Reshaping an antibody Fv against an FeS cluster biogenesis domain-containing protein

The target, from Dehalococcoidia bacterium DG_22: MVTVTDRATQELRNMLAEASPEEGQTLRLVARAEGGFAVGLDQVRGDDKVVEAGGERVLVIASGLAETLEGAVIDVQETETGPKLTIS

The starting Fv: VH: QVQLQQSGAEVKKPGESLKISCKGSGYGFTVHMFGWVRQMPGKGLEWMGIIWQRRNDIRYSPSFQGQVTISADKSISTAYMQWSSLKASDTAMYYCARGLWPYWDLDSLFWHVVLDIWGQGTMVTVSS VL: DIQMTQSPSTLSASVGDRVTITCRASQSIGSFLAWYQQKPGKAPKLLIYQASRLQSGVPSRFSGSESGTEFTLTISSLQPDDFATYYCQQVYTDPYTFGQGTKLEIK

Here is the predicted structure of the unmutated complex.
Amino acid sequence: MVTVTDRATQELRNMLAEASPEEGQTLRLVARAEGGFAVGLDQVRGDDKVVEAGGERVLVIASGLAETLEGAVIDVQETETGPKLTIS
Amino acid sequence: QVQLQQSGAEVKKPGESLKISCKGSGYGFTVHMFGWVRQMPGKGLEWMGIIWQRRNDIRYSPSFQGQVTISADKSISTAYMQWSSLKASDTAMYYCARGLWPYWDLDSLFWHVVLDIWGQGTMVTVSS
Amino acid sequence: DIQMTQSPSTLSASVGDRVTITCRASQSIGSFLAWYQQKPGKAPKLLIYQASRLQSGVPSRFSGSESGTEFTLTISSLQPDDFATYYCQQVYTDPYTFGQGTKLEIK
């Protein structure tokens, strides 16, 4: 199972607010074709893994990607330019 | 619906100071990032800088670093641009816009910001 | 700084024409490119973000594509409302530079 820390759920909430989501949208984690990861606005699908913060949906992960991320941790690292989401 | 209302047109003389404003409003919604764009008469668009209110992070184009000051007051959803001493070459239309980032690359430290909602512009005329 | 070069600078076309405007980045910017439309005396309007994604409320005759560092805005059938100046902007990293613009005029 992918783990999302409390720090990461709060940062995801902030990012979602700053993205100005439309009704039914949240952030989706995607694997990039060239490697690495990104998040972007998308609608929730029925088979998504859902991450919540304070009862609010903040991130979804397609079931296939969630399986490949077994044991991974989504966290935050503080940097000079602010918090940065990490996957390790 | 988010709207950006900019302060009115200004006619100034060289050496004078100026502060112009950009206020965001909308149903239960705050503007988190304000970008500023200059357009000199008959010319194209020039990116000046951006302020990200949550992080108090201000980034300037090198062409404008030290030439203007960008600031914001989060409590009233308002961003500002200031000149301490205007020049005739500052004559231009100044737009503010909401910064929005619909896609975050987790491997990058850079913001991939688009300007989706624009204010009406503030015309600044500086002449002696 | 990443330079954005638009071509052509001016384009004359008739209603109904298919129009293409090109923007080239001086280095790789991925898909982090936006297109804006500006009419005289008006603020710019976002048309396309992430190279090819259409902003809400923008007509479907507008589309964007990319190949390497070259980006193309296409209007499939030009309408009277489309005569304006078009700008690309790289949104990969600050400073988020604009192209110099392409003025689309009625023939």

Antibody residues carry a VH or VL label, all others are the target's, and numbering is sequential along each chain. The structures are computed, and every binding outcome is a prediction from a modeled interface, not a measurement.

On the helical side of the site, VH Arg54 and VH Arg55 form salt bridges with Glu11, while VH His32, VH Trp52 and VH Arg54 surround Glu18. On the strand side, CDR-H3 makes backbone hydrogen bonds with Phe37 and Val39, sets VH Leu106 against Phe37, Leu85 and Ile87, and pairs VH Asp105 and VH Asp107 with Arg32. This Fv is the initial working design.

VH Leu100 to Asp with VH Trp111 to Leu: likely a poorer binder than the working design. VH Leu100 rests against Ala19, while VH Trp111 has no consistent target contact. The candidate cannot be placed reliably, so its contacts offer no explanation, though putting a charge beside a methyl group may be costly.

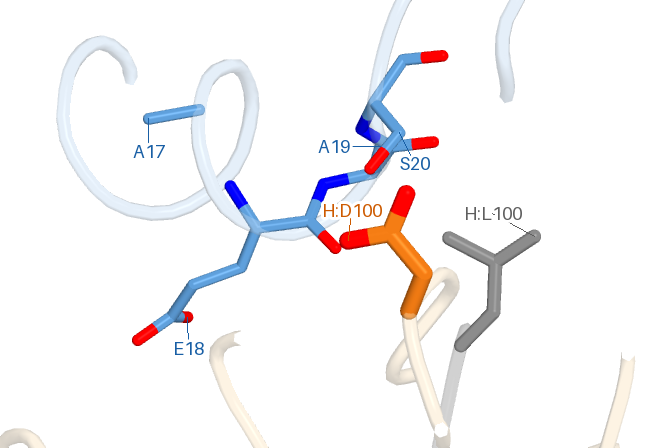
VH Leu100 to Asp, overlaid on the earlier pose, with the old side chain gray, the new one orange and target Ala17, Glu18, Ala19 and Ser20 blue. Only one of the repeated predictions is pictured each time, with dashes for its possible hydrogen bonds; only those that persist from model to model count as bonds in the text.

With VH Trp101 to Met and VH Pro102 to Val, predicted binding goes up. VH position 101 only grazes Glu18 and Ala19 either way, but VH Val102 gains a backbone hydrogen bond with Leu41, which the proline merely brushes. Proline has no amide hydrogen, so replacing it plausibly extends the strand pairing, although neither mutation is tested alone. Both are carried forward.

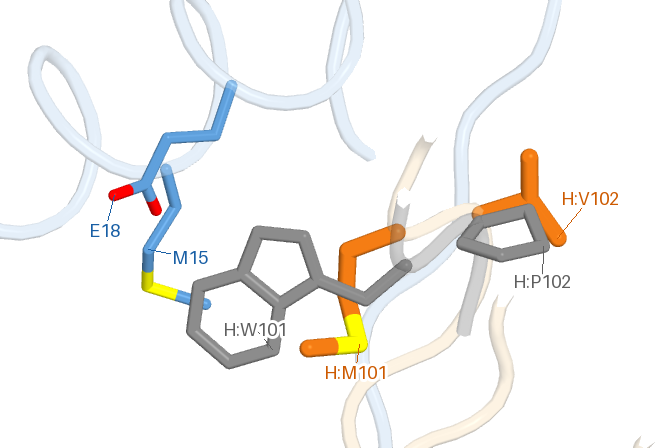
VH Pro102 to Val and VH Trp101 to Met, with target Met15 and Glu18.

The VH Leu100 to Tyr candidate is compared with the working design, and its predicted binding is far worse. The leucine lies against Ala19 and Ser20, and with tyrosine no dependable pose emerges. A rigid ring may fit badly here, but there are no new contacts to confirm that.

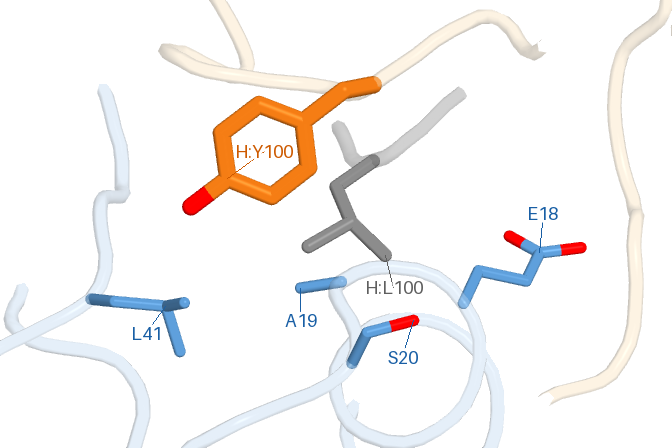
VH Leu100 to Tyr, with target Glu18, Ala19, Ser20 and Leu41.

Under evaluation next are VH Tyr103 to Phe and VH Leu106 to Asp, and the result is expected to bind much more loosely. The tyrosine touches Ala38, and the leucine sits among Phe37, Ala38, Val39, Leu85 and Ile87. Burying a carboxylate in that greasy patch is the likely problem, though the pose is uncertain and two things change at once.

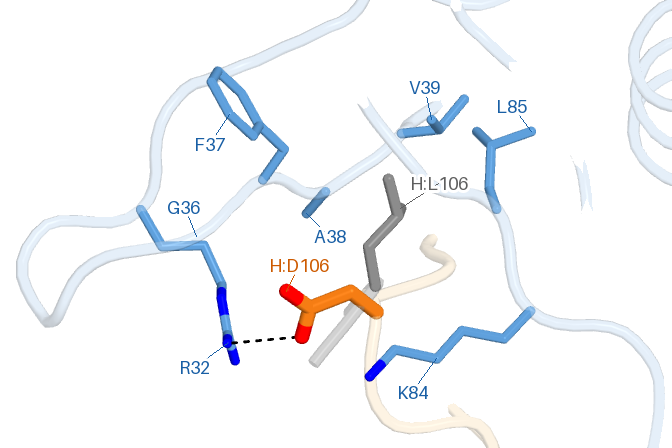
VH Leu106 to Asp, with target residues including Phe37, Ala38, Val39 and Leu85.

Looking at VH Met33 to Ile, the predicted verdict is strongly favorable. The methionine skims Glu18, and the isoleucine has no stable target contact. Elsewhere, VH Val102 gains packing against Ala19 and Leu41, while VH Asp107 loses its Arg32 salt bridge and its hydrogen bond to the Phe37 backbone. The benefit looks indirect, perhaps because the branched side chain supports CDR-H3 differently. This mutation joins the working design.

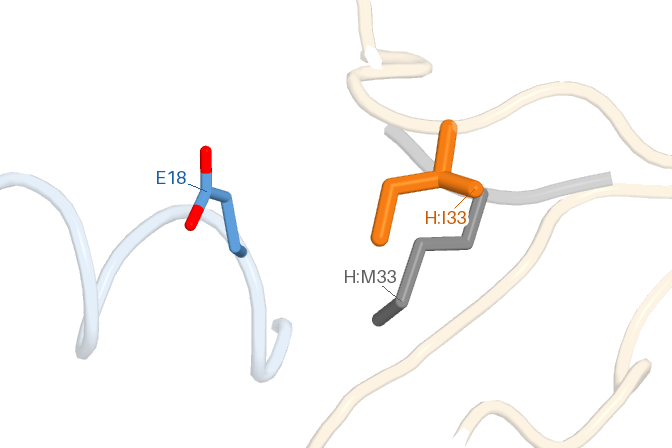
VH Met33 to Ile, with target Glu18.

For VH Val31 to Gly with VL Tyr92 to Asn, the direction of modeled binding is sharply downward. Neither position holds the target before or after. VH Arg54 gains packing on Glu18, but VH His32 loses Ala17, VH Leu100 loses Ser20 and VH Val102 loses Ala19, suggesting that the loops sit less snugly along the helix.

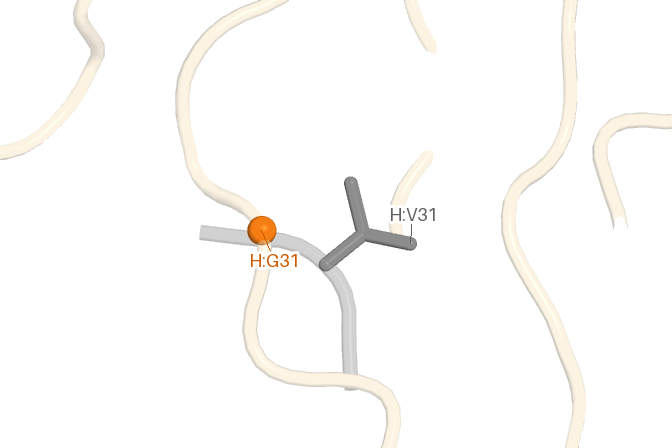
VH Val31 to Gly, with no target residue near enough to draw.

VH Leu100 to Asp, VH Asp105 to Arg and VH Leu106 to Phe: likely a much poorer binder. VH position 100 trades Ser20 for Ala19, and the phenylalanine reaches additional residues, Leu29, Thr86 and Ile87. At VH position 105, however, the salt bridge with Arg32 becomes a meeting of two positive charges. That repulsion and the loss of VH Val102's packing may outweigh the gains, even with VH Asp107 pairing with Arg32 again.

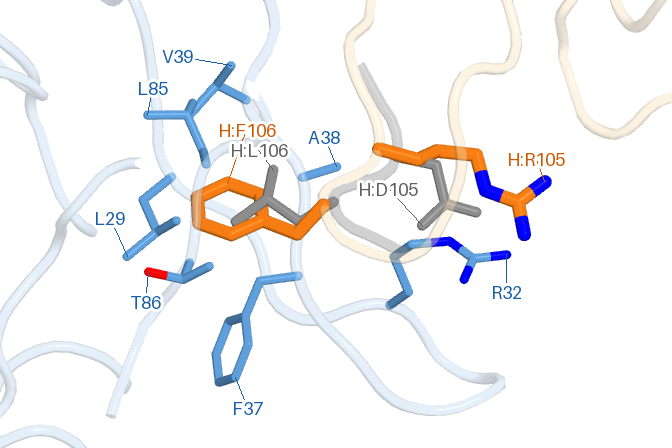
VH Leu106 to Phe and VH Asp105 to Arg, with target residues including Leu29, Arg32, Phe37 and Leu85.

With VH Arg98 to Asn, VH Leu100 to Met and VL Ser56 to Ile, predicted binding drops steeply. The arginine hydrogen-bonds to Ser20 and the leucine leans on it, whereas neither replacement keeps a steady contact. VL position 56 stays at the fringe of Glu22. VH Val102 also loses its packing, so this end of CDR-H3 seems to lose its footing.

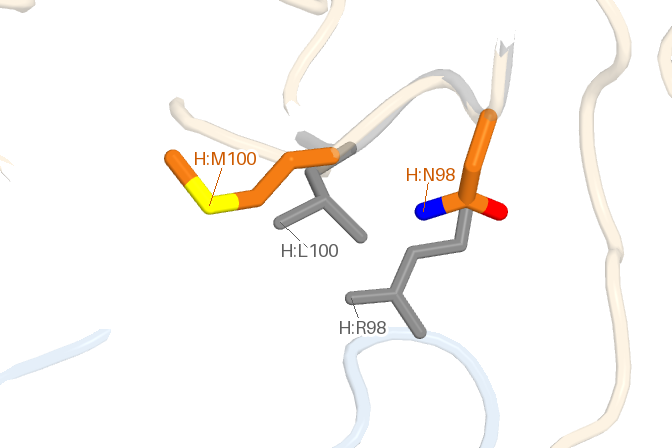
VH Leu100 to Met and VH Arg98 to Asn, with the old binder overlaid on the new pose and no target residue near enough to draw.

The candidate with VH Tyr103 to Trp, VH Asp107 to Val and VL Ser56 to Thr is judged far worse in predicted binding. The larger ring adds Val30 and Gly40 to its Ala38 contact, the valine settles against Gly36, and the threonine, like the serine, hardly reaches Glu22. VH Val102 loses Ala19, but the contacts do not readily explain so large a drop.

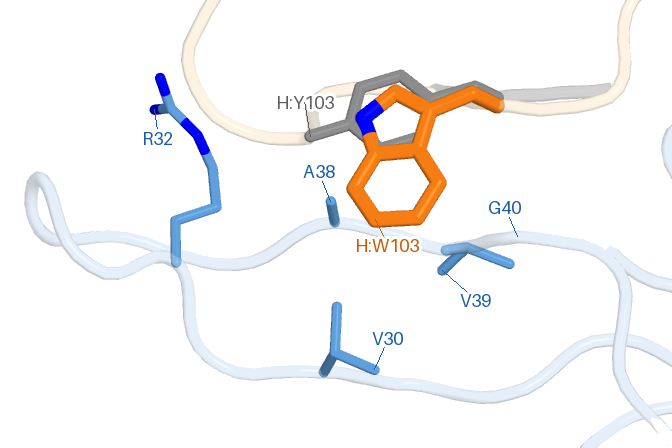
VH Tyr103 to Trp, with target Val30, Arg32, Ala38, Val39 and Gly40.

Here the mutations are VH Gly99 to Glu, VH Tyr103 to Phe and VH Asp107 to Asn, and the result is modeled as a much looser binder. The phenylalanine spreads from Ala38 onto Val30, Val39 and Gly40, and the asparagine hydrogen-bonds to the Gly35 backbone. The glutamate finds no partner, and VH Val102 loses its packing. Since the glycine lies near Glu18, added bulk or negative charge may displace the loop.

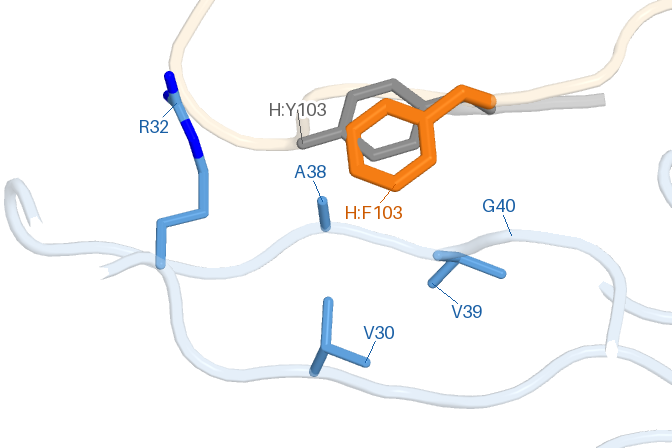
VH Tyr103 to Phe, with target Val30, Arg32, Ala38, Val39 and Gly40.

Looking at VH Gly99 to Ala with VH Leu100 to Phe, the computed verdict is unfavorable. The alanine still only brushes Glu18, and the phenylalanine meets Ala19 where the leucine meets Ser20. Ala19 also gains VH Trp104 and loses VH Val102. This fits a loop base that dislikes either a ring or the loss of its glycine.

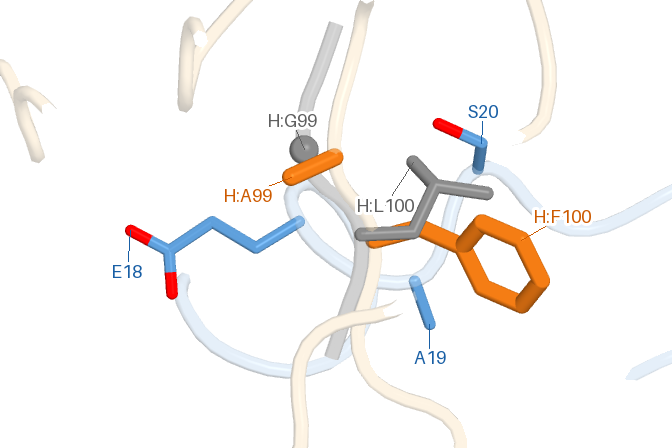
VH Leu100 to Phe and VH Gly99 to Ala, with target Glu18, Ala19 and Ser20.

For VH Leu100 to Met, VH Trp104 to Met and VL Gln55 to Lys, the predicted direction is upward. The lysine forms a salt bridge with Glu22, where the glutamine has no steady contact. VH position 100 shifts from Ser20 to Glu22 and Leu41, and VH Met101 gains a backbone hydrogen bond with Ala19. VH Met104 gives up the tryptophan's packing on Met15, Leu27, Val39 and Gly40 but keeps the backbone bond to Val39. The charge pair and a reseated loop plausibly compensate, though no mutation can be credited alone, and VH Met100 also appears in an earlier, much poorer combination. All three are carried forward.

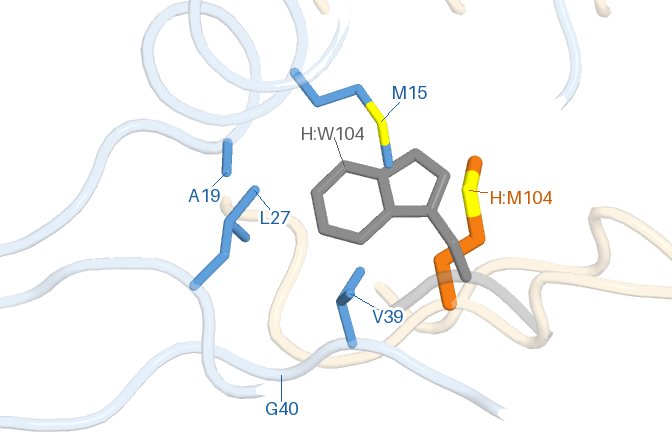
VH Trp104 to Met, with target Met15, Ala19, Leu27, Val39 and Gly40.

VH Gly28 to Asp with VH Val31 to Gly: likely a far poorer binder than the working design. Neither position grips the target in either form, yet VH Trp52 loses its Glu18 hydrogen bond and VH Arg55 its Glu11 salt bridge. Both candidates with VH Gly31 fare badly, hinting that the valine helps shape the loops, though the mutation is never isolated.

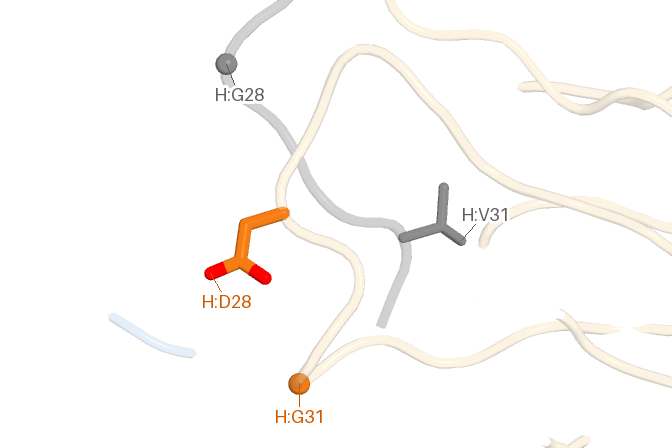
VH Val31 to Gly and VH Gly28 to Asp, with the old binder overlaid on the new pose and no target residue near enough to draw.

With VH Tyr103 to Trp and VH Asp116 to Gly, predicted binding stays about level. The tryptophan adds Gly40 to the Val30 and Ala38 contacts, the glycine gives up a marginal touch on Ser20, and VL Arg53 gains a salt bridge with Asp42. The extra contacts bring no clear benefit, so neither mutation is kept.

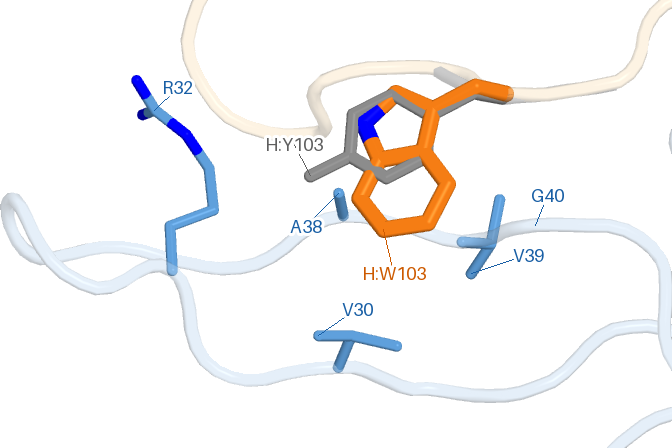
VH Tyr103 to Trp, beside target Val30, Arg32, Ala38, Val39 and Gly40.

Set against the working design, the VH Gly99 to Arg candidate is predicted to bind far worse. The glycine lies lightly along Glu18, Ala19 and Ser20. The arginine hydrogen-bonds to the Glu18 backbone and, through its own backbone, to Ser20, while VL Tyr49 loses its packing on Glu22. This position probably needs glycine's small size or backbone freedom more than extra bonds, which also fits the alanine and glutamate candidates.

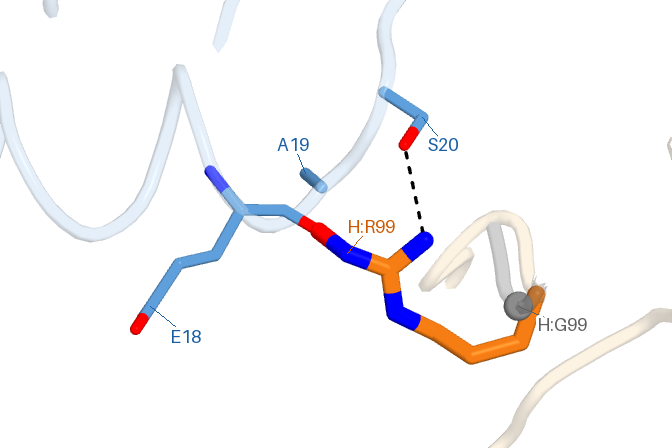
VH Gly99 to Arg, with target Glu18, Ala19 and Ser20.

The mutation being evaluated is VH Trp52 to Val, and the result is expected to bind about as tightly as the working design. The tryptophan's hydrogen bond and packing with Glu18 shrink to a glancing contact, so they apparently contribute little on balance. The tryptophan stays.

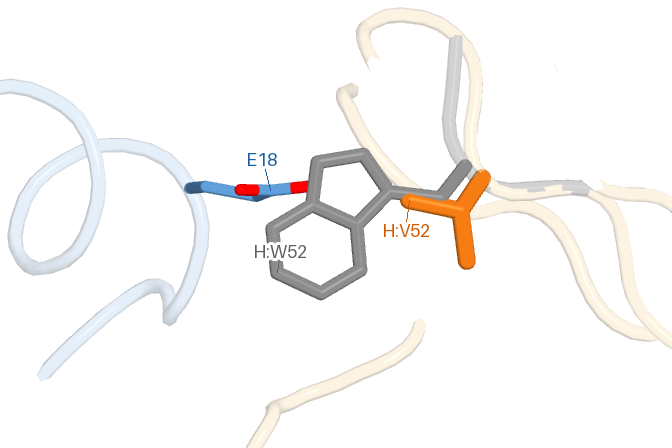
VH Trp52 to Val, with target Glu18.

Looking at VH Leu106 to Tyr, VL Lys55 to Tyr and VL Ser56 to Tyr, the predicted verdict is unfavorable. VH Tyr106 keeps the backbone bond with Phe37 but loses packing on Phe37 and Ala38. VL Tyr55 touches Glu22 without a salt bridge, and VL position 56 retains its backbone hydrogen bond to Glu22. Either the poorer hydrophobic fit or the missing charge could be responsible.

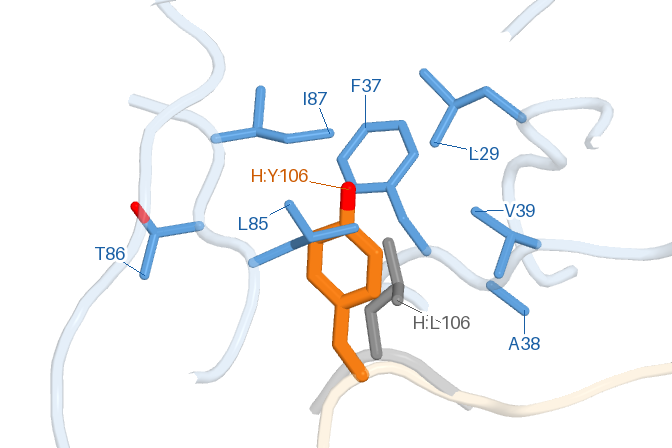
VH Leu106 to Tyr, with target residues including Phe37, Ala38, Val39 and Leu85.

The best design overall carries VH Met33 to Ile, VH Leu100 to Met, VH Trp101 to Met, VH Pro102 to Val, VH Trp104 to Met and VL Gln55 to Lys. It is predicted to bind far better than the start, with a confidently modeled interface.

Its sequence: VH: QVQLQQSGAEVKKPGESLKISCKGSGYGFTVHIFGWVRQMPGKGLEWMGIIWQRRNDIRYSPSFQGQVTISADKSISTAYMQWSSLKASDTAMYYCARGMMVYMDLDSLFWHVVLDIWGQGTMVTVSS VL: DIQMTQSPSTLSASVGDRVTITCRASQSIGSFLAWYQQKPGKAPKLLIYQASRLKSGVPSRFSGSESGTEFTLTISSLQPDDFATYYCQQVYTDPYTFGQGTKLEIK

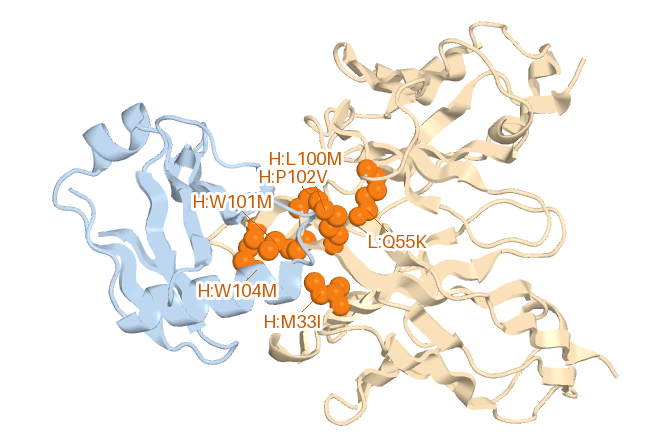
The whole final complex, with the target pale blue, the binder pale orange and side chains that differ from the start as orange spheres.

For this target, the predictions favor a CDR-H3 that binds through its backbone, with VH positions 101, 102, 104 and 106 pairing with Ala19, Leu41, Val39 and Phe37, respectively. The favored loop has glycine at VH 99, a flexible nonpolar side chain at VH 100, valine rather than proline at VH 102, an aromatic ring at VH 103 and leucine at VH 106 for the patch around Phe37 and Leu85. Isoleucine at VH 33 appears to help indirectly. Complementary charges surround this core: VH Arg54 and VH Arg55 at the acidic helix, VH Asp105 at Arg32 and VL Lys55 at Glu22.

The clearest things to avoid are arginine at VH 99 and tyrosine at VH 100. With less certainty, because they come in combinations, the predictions also disfavor aspartate at VH 100 or VH 106, a positive charge at VH 105, glycine at VH 31 and the loss of VH Arg98. Enlarging a side chain just to touch more of the target brings no dependable predicted gain.